# Changing a nanobody against a CdiI immunity domain protein

The target, a CdiI immunity protein domain-containing protein from Chloroflexota (possibly one domain of it): MSDERLRKQIADFFVRTGHAHHQAFLETDGADPDWPLWYADYMREELAKLLNAEFTRSELTYLLVRLDKERAFNAPGSYWPDYYAKQLLNWYL

The starting binder, a 126-residue nanobody: EVQLQASGGGLVQAGGSLRLSCAASGRTISHYTMAWFRQAPGKEREFVTAINWDGGITSYTDSVKGRFTISRDNAKNTVYLEMNSLKPEDTAVYYCATKYAIPPGLSADPREYHYWGQGTQVTVSS

Predicted structure:
């Protein structure tokens, strides 16, 4: 699978995760201070397969917190699913 | 879900001012990032400005800095765009939009915005 095709698959998975999270948190209009943990729990198995990697829910939670902070500093206003996908590929290629 | 209604557009001479409103219904916007985009005929939709949920952080495209001001009134469930020193190149349909609360932060990319208002036309004559 080409890196661009894989990046798109990962970015699309982040998009689906965002929709699923929003639906799960409608009572708070999508607000969730613990969203990196929720995302990690939702994504871990499939994301590990896509990246040919092994990480626990806790490790992935940490990576998501890092991605959020790095995006805010390095690429504010960027399209977050593309940013996350691109960075994960950089880390695991 | 949330419904957004943009209003306040019109015809104005260059150098003039307009105030756009984006009223939300269905859900409160007090947790949401809000943005204005615009689209001129034959051009792609472009980012104008965004404001985070409490108004503490704003972002503006360079061409409107110092002329446009975004604000919000969460008690009225409404976002505003004050447009001053209008130029003919500001002529466009203006759209308000909101994105999911998570991940947090502002965005200039229209793909992050999940709910969109109907546009309001702004026409600036020379």
């Amino acid at each position: 699978m080409s890196d661009e095709r894989l990046r798109k698959q990962i970015a699309d998975f982040f998009v689906r995760t965002g929709h699923a999270h929003h639906q799960a948190f409608l009572e708070t209009d999508g607000a969730d201070p613990d969203w990196p943990l929720w995302y990690a729990d939702y994504m871990r198995e499939e994301l590990a397969k896509l990246l040919n990697a092994e990480f626990t829910r806790s490790e992935l939670t940490y990576l998501l917190v890092r991605l959020d902070k790095e995006r805010a500093f390095n690429a504010p206003g960027s399209y977050w699913p593309d940013y996350y996908a691109k960075q994960l590929l950089n880390w695991y290629l | 879900e949330v419904q957004l209604q943009a209003s306040g557009g019109g015809l104005v001479q260059a150098g003039g001012s307009l105030r756009l409103s984006c009223a939300a219904s269905g859900r409160t916007i007090s947790h949401y990032t809000m943005a204005w985009f615009r689209q001129a005929p034959g051009k792609e939709r472009e980012f104008v400005t965004a404001i985070n949920w409490d108004g503490g952080i704003t972002s503006y495209t360079d061409s409107v800095k110092g002329r446009f001001t975004i604000s919000r009134d969460n008690a009225k469930n409404t976002v505003y765009l004050e447009m001053n020193s209008l130029k003919p190149e500001d002529t466009a349909v203006y759209y308000c939009a909101t994105k999911y609360a998570i991940p947090p932060g502002l965005s200039a990319d229209p793909r992050e915005y999940h709910y969109w208002g109907q546009g309001t036309q702004v026409t600036v004559s020379s």

The site combines helical target residues, including H19, H22, W35 and W80, with two loops, one around D29 and one around Y79. The binder's CDR1 meets the D29 loop, while its CDR3 runs across the helices to the Y79 loop. Numbering is sequential along each chain and follows no antibody scheme.

All structures and outcomes here are computed, not measured, so a higher score means only better predicted binding. Each mutant is made from the best design so far and compared with it.

## I102Y and D109S

This mutant scores level with the starting design, which stays in place. Binder I102 lies against target H21, W35 and Y39. Tyrosine gives up Y39 but reaches target A31 and D32, hydrogen-bonding to the D32 backbone. Serine at binder 109 largely loses the aspartate's contact with target Y79, and binder R27 loses its salt bridge to target D29. Gains and losses may cancel.

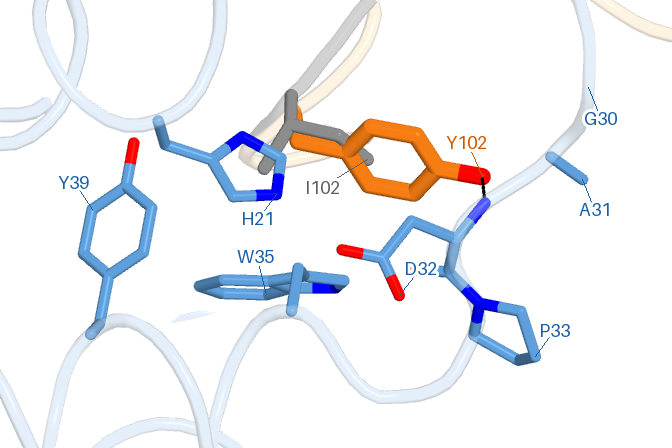
Binder I102Y near target H21, A31, D32, W35 and Y39, with the old side chain gray, the new one orange and the target's residues blue. Each close-up shows one of several predicted models, with close polar atoms joined by dashes; the text counts only contacts that most of the models share.

## P104A

The alanine mutant scores far below the start. Binder P104 rests on target W35, and without it the model cannot place the binder reliably. Proline both restrains the backbone and offers a nonpolar ring to an aromatic face, so CDR3 may need it for either reason.

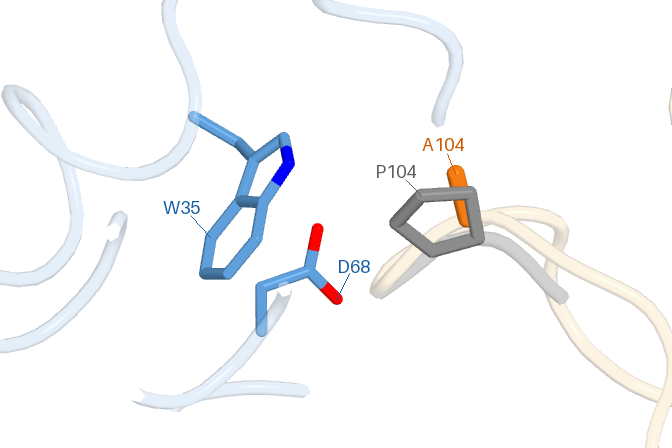
Binder P104A beside target W35 and D68.

## R27Y, Y32F and I102V

Together these score above the start and become the best design so far. At binder 27, tyrosine lies against target D29, replacing arginine's salt bridge to it and hydrogen bond to the target L26 backbone. Binder F32 touches D29 as the tyrosine did. The smaller V102 keeps target H21 and W35 but releases Y39.

Nearby, the backbone of binder T28 gains a hydrogen bond to target D29, and binder A101 settles on target G30. The fit around this loop may be closer, though no single change can be credited.

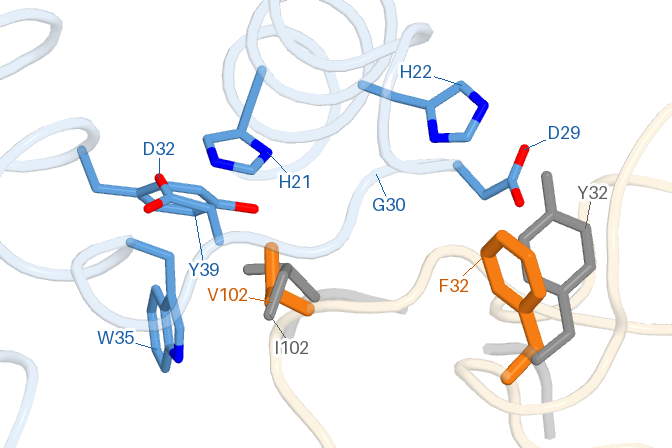
Binder I102V and Y32F with target H21, H22, D29, W35 and Y39.

## F32P and A108H

The pair scores above the best design so far, and both changes are carried forward. Proline at binder 32 gives up the contact with target D29, yet binder T28 and I29 gain hydrogen bonds to that residue. Proline may be shaping CDR1 for its neighbors. Histidine at binder 108 keeps the backbone hydrogen bond to target G77 and adds packing against it, as a glycine leaves room for a ring to approach. Either change could account for the gain.

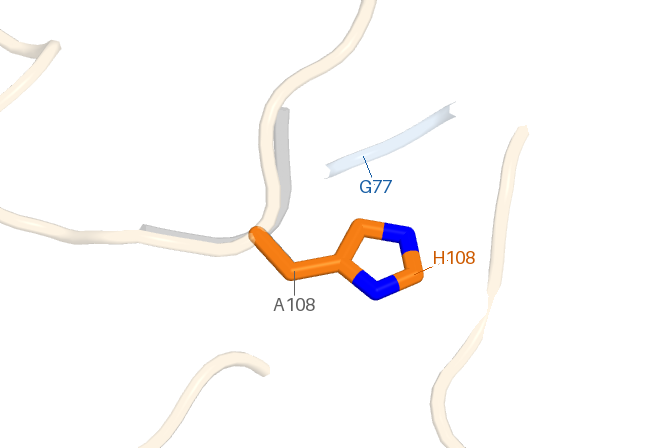
Binder A108H next to target G77.

## I29F and P103I

This mutant falls far below the best design so far and has no dependable binding pose. Binder I29 had touched target T28 and bonded through its backbone to D29, while binder P103 sat among target W35, W80 and Y84. Phenylalanine may crowd the first site, or isoleucine may alter the CDR3 bend at the second. The two effects cannot be separated.

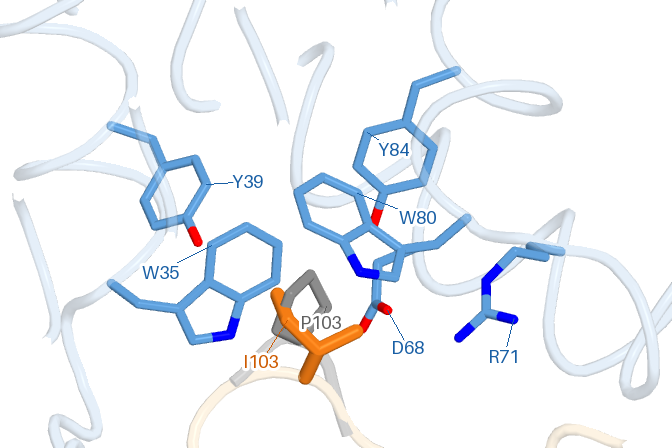
Binder P103I among target W35, W80 and Y84.

## Y100W and V102Y

These changes score below the best design so far. Tryptophan at binder 100 still covers target G18, H19 and H22, but its hydrogen bond goes to H22 instead of H19. Tyrosine at binder 102 leaves target H21 and spreads over A31, D32 and P33 while keeping W35. Between the two larger rings, binder A101 loses its contact with target G30 and A31.

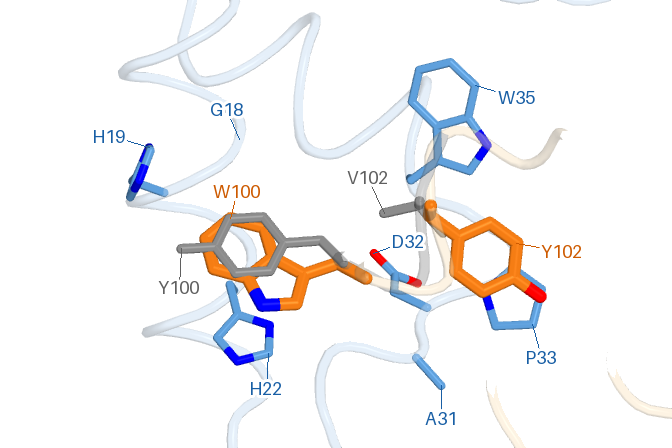
Binder V102Y and Y100W with target G18, H19, H22, A31, D32 and W35.

## V102Y

On its own, V102Y also scores below the best design so far. The ring again trades target H21 for A31, D32 and P33, and binder A101 again lifts off target G30 and A31, so that loss does not require W100. Tyrosine seems to compete with its neighbor for the target loop. It came out level in the first mutant, but there it replaced isoleucine, alongside another change, before A101 had gained these contacts.

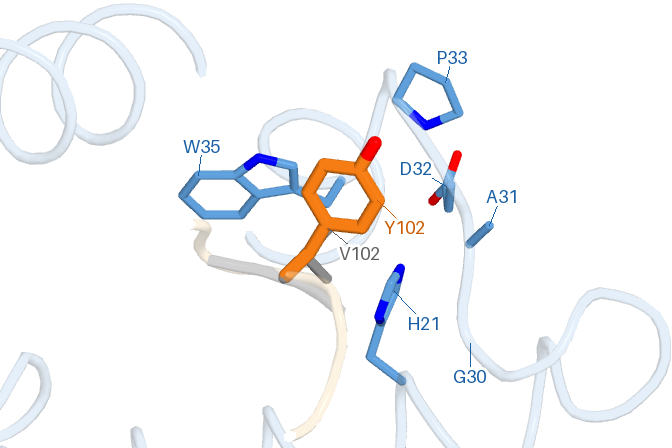
Binder V102Y with target H21, G30, A31, D32, P33 and W35.

## E112D

Shortening this side chain gives a mutant that scores above the best design so far and takes its place. Binder E112 formed a salt bridge with target R71, touched Y79 and W80, and hydrogen-bonded to the W80 backbone. Aspartate loses the salt bridge, stays against Y79 and hydrogen-bonds to the W80 side chain. With one methylene fewer, its carboxylate may be better placed for the indole NH. An exposed salt bridge is not always worth preserving.

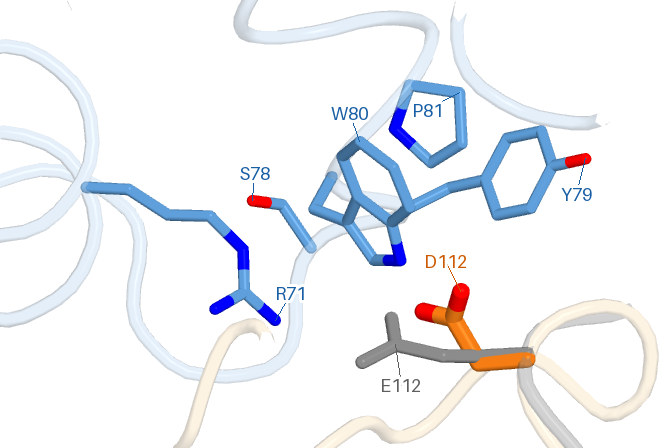
Binder E112D near target R71, Y79 and W80.

## I29L, Y100F and S107T

The triple mutant scores far below the best design so far. Leucine at binder 29 loses isoleucine's contacts with target T28 and D29, and binder Y27 and S30 also lose contacts with D29. Phenylalanine at binder 100 retains the packing but has no hydroxyl to bond with target H19. Threonine at binder 107 adds hydrogen bonds to the backbone of target G77 and S78, where serine only grazed the surface. The losses probably outweigh that addition.

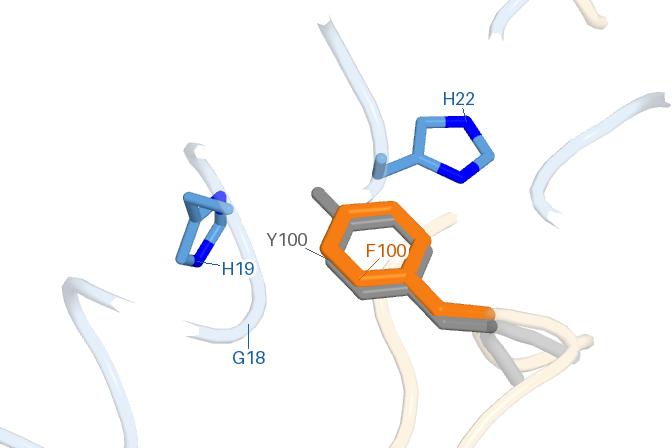
Binder Y100F against target G18, H19 and H22.

## P103E

Glutamate here puts the score far below the best design so far. Binder P103 touches three target aromatics: W35, W80 and Y84. Glutamate keeps only W80, to which it hydrogen-bonds, and binder P104 loses target D68 while gaining W80. One hydrogen bond is probably poor compensation for putting a charge among these rings and removing proline's backbone restraint.

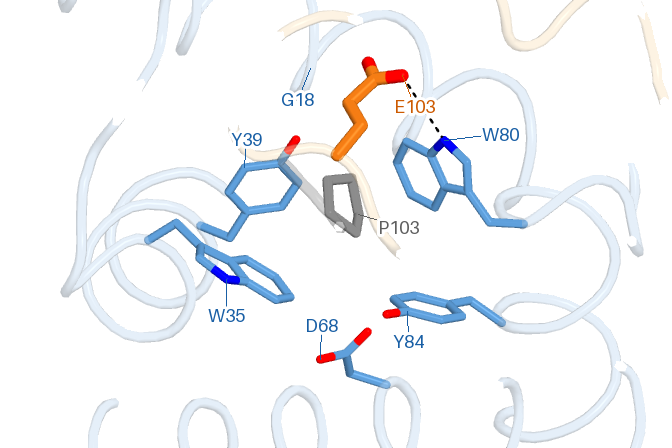
Binder P103E with target W35, D68, W80 and Y84.

## Y100K and Y115H

This pair also lands far below the best design so far. Lysine at binder 100 makes no lasting contact, abandoning target G18, H19 and H22. Histidine at binder 115 exchanges tyrosine's hydrogen bond to target H22 for one to D29, while binder Y27, T28 and I29 lose contacts with D29. The mutant thus weakens its hold on both the histidines and the loop, though each change's share is unknown.

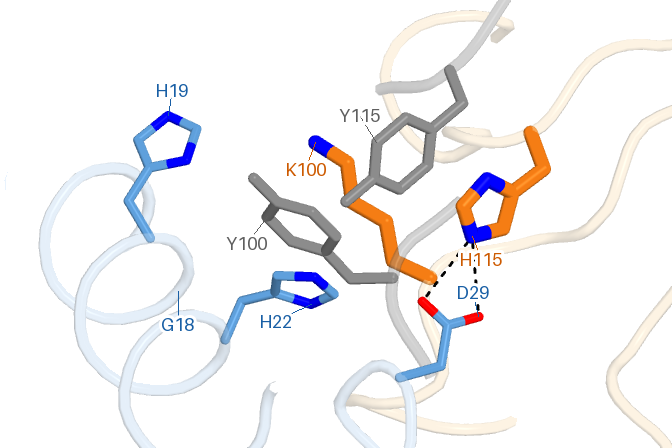
Binder Y100K and Y115H with target G18, H19, H22 and D29.

## L106E

The mutant scores far below the best design so far. Binder 106 hydrogen-bonds to target R71 through its backbone with either side chain, and glutamate gains no salt bridge. Elsewhere, binder T28, I29 and S30 lose their backbone bonds to target D29. The local contacts do not explain this distant effect, but leucine may help support the shape of CDR3.

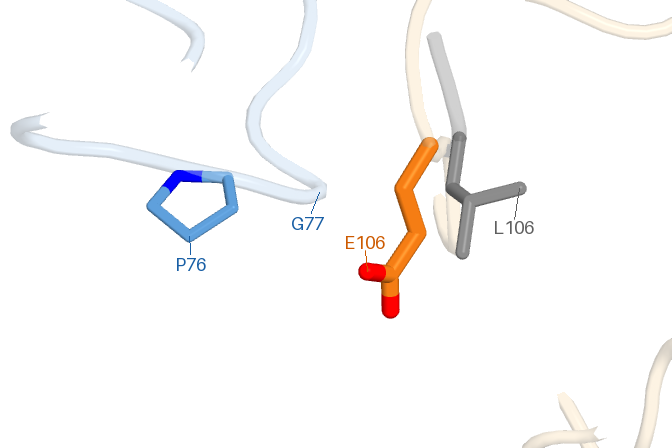
Binder L106E near target P76 and G77.

## L106I

Isoleucine scores about the same as the best design so far, so leucine stays. The backbone bond to target R71 persists, although binder P103 loses contact with target Y84. Set beside the glutamate result, this suggests that the position prefers a nonpolar side chain and tolerates different branching.

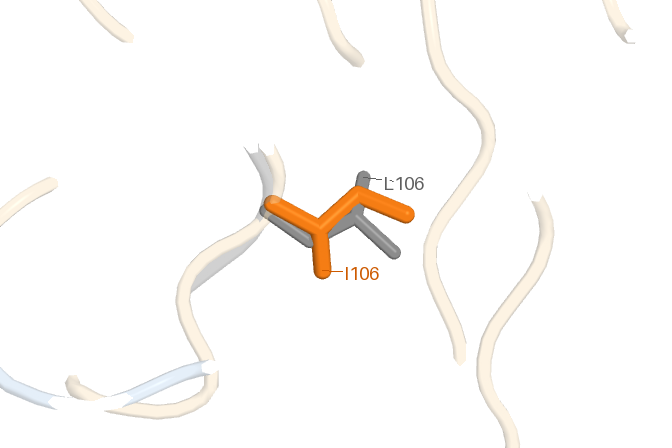
Binder L106I, with no target residue close enough to be drawn.

## Y100F and R111T

These two score far below the best design so far, and the predicted pose is unreliable. Phenylalanine removes the hydroxyl through which binder Y100 bonded to target H19. Threonine is uncharged and probably too short to replace binder R111, which lay along target Y79 and formed a salt bridge with D82. Both mutants containing Y100F fare poorly, but neither isolates the hydroxyl's value.

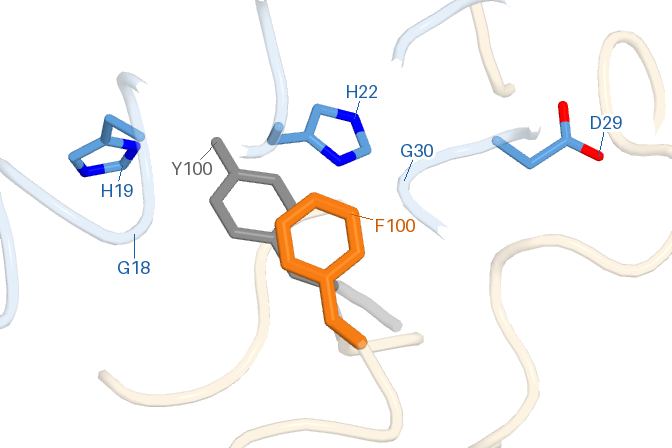
Binder Y100F, with the mutant laid onto the earlier design's pose, near target G18, H19 and H22.

## Y27R, V102Y and H108Y

The combination scores far below the best design so far, and the binder shifts on the target. Arginine at binder 27 only brushes target E27 and does not recover its original salt bridge to D29. Binder Y102 again leaves target H21. Tyrosine at binder 108 loses the backbone bond to target G77 and turns to Y79 and D82. Binder T28 and I29 also lose their backbone bonds to target D29, so the new contacts seem to come at the expense of established ones.

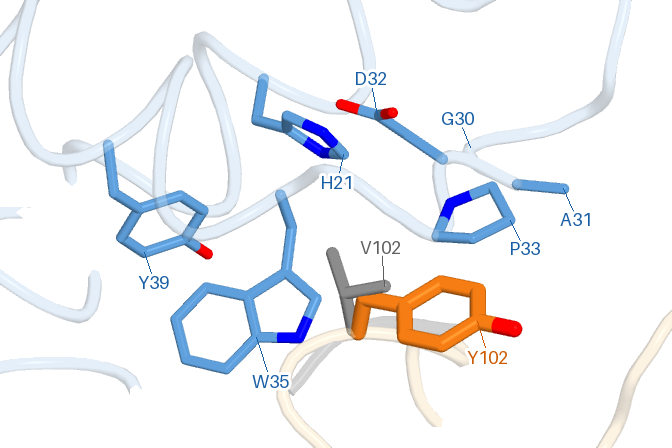
Binder V102Y with target H21, A31, D32, P33 and W35.

## H114L

With leucine here, the design scores below the best design so far. Binder H114 makes only glancing contact with target H19, whereas leucine presses on H22. Meanwhile, binder Y115 loses its hydrogen bond to H22, and binder Y100 loses target G18. The added contact may disturb neighbors that were already well placed.

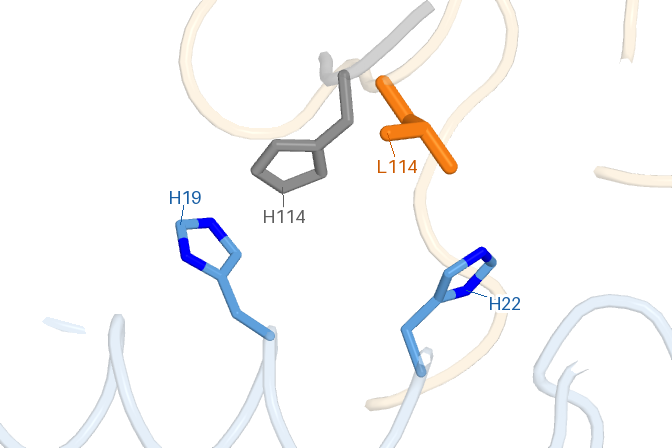
Binder H114L beside target H19 and H22.

## A101Y

This change scores below the best design so far. Alanine and tyrosine at binder 101 both touch target G30 and A31, so the contacts do not explain the drop. A methyl group may be all that fits comfortably against this loop.

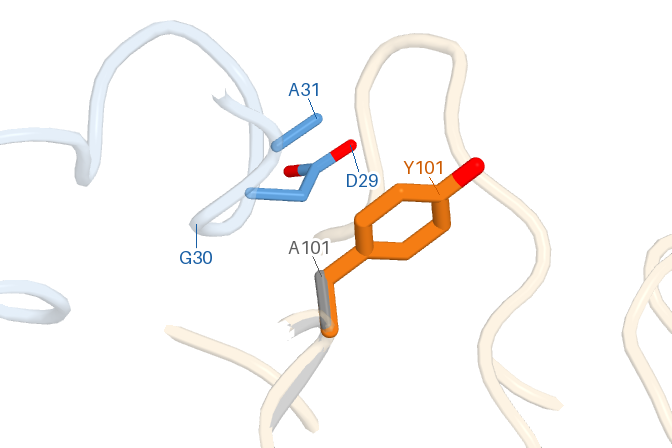
Binder A101Y against target D29, G30 and A31.

## The final design

The best design overall is the E112D mutant, which carries R27Y, Y32P, I102V, A108H and E112D relative to the start. It scores far above the starting design, and its interface is predicted with confidence.

Its sequence: EVQLQASGGGLVQAGGSLRLSCAASGYTISHPTMAWFRQAPGKEREFVTAINWDGGITSYTDSVKGRFTISRDNAKNTVYLEMNSLKPEDTAVYYCATKYAVPPGLSHDPRDYHYWGQGTQVTVSS

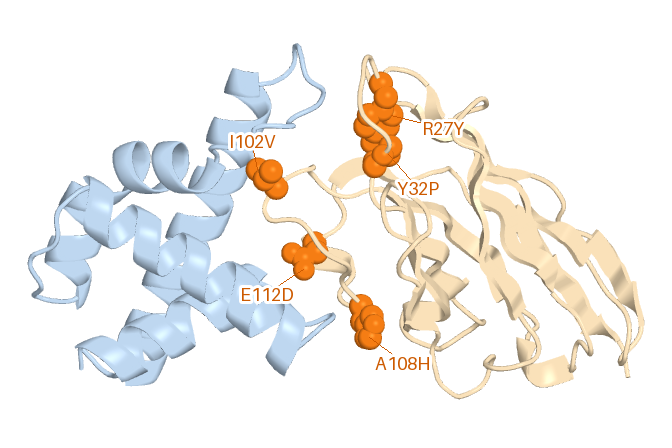
The final complex, with the target pale blue, the binder pale orange and the side chains that differ from the start as orange spheres.

## What this target wants from a binder

The predictions favor a CDR1 that wraps target D29, with binder Y27 against it and the backbone of binder 28 to 30 hydrogen-bonded to it. Isoleucine at 29 and proline at 32 accompany this arrangement, though neither is tested alone.

In CDR3, they favor binder Y100 over target G18, H19 and H22, with binder Y115 also bonding to H22. Small nonpolar side chains suit binder 101 and 102, prolines at 103 and 104 suit the aromatic patch around target W35, and binder 106 takes leucine or isoleucine. Around the target's Y79 loop, the favored design has binder H108 on G77, binder R111 paired with D82, and the short acid of binder D112 bonded to W80.

The modelled results argue against large rings at binder 101 and 102, glutamate at 103 or 106, replacing either CDR3 proline, and adding contacts that displace those already made with target H22 and D29.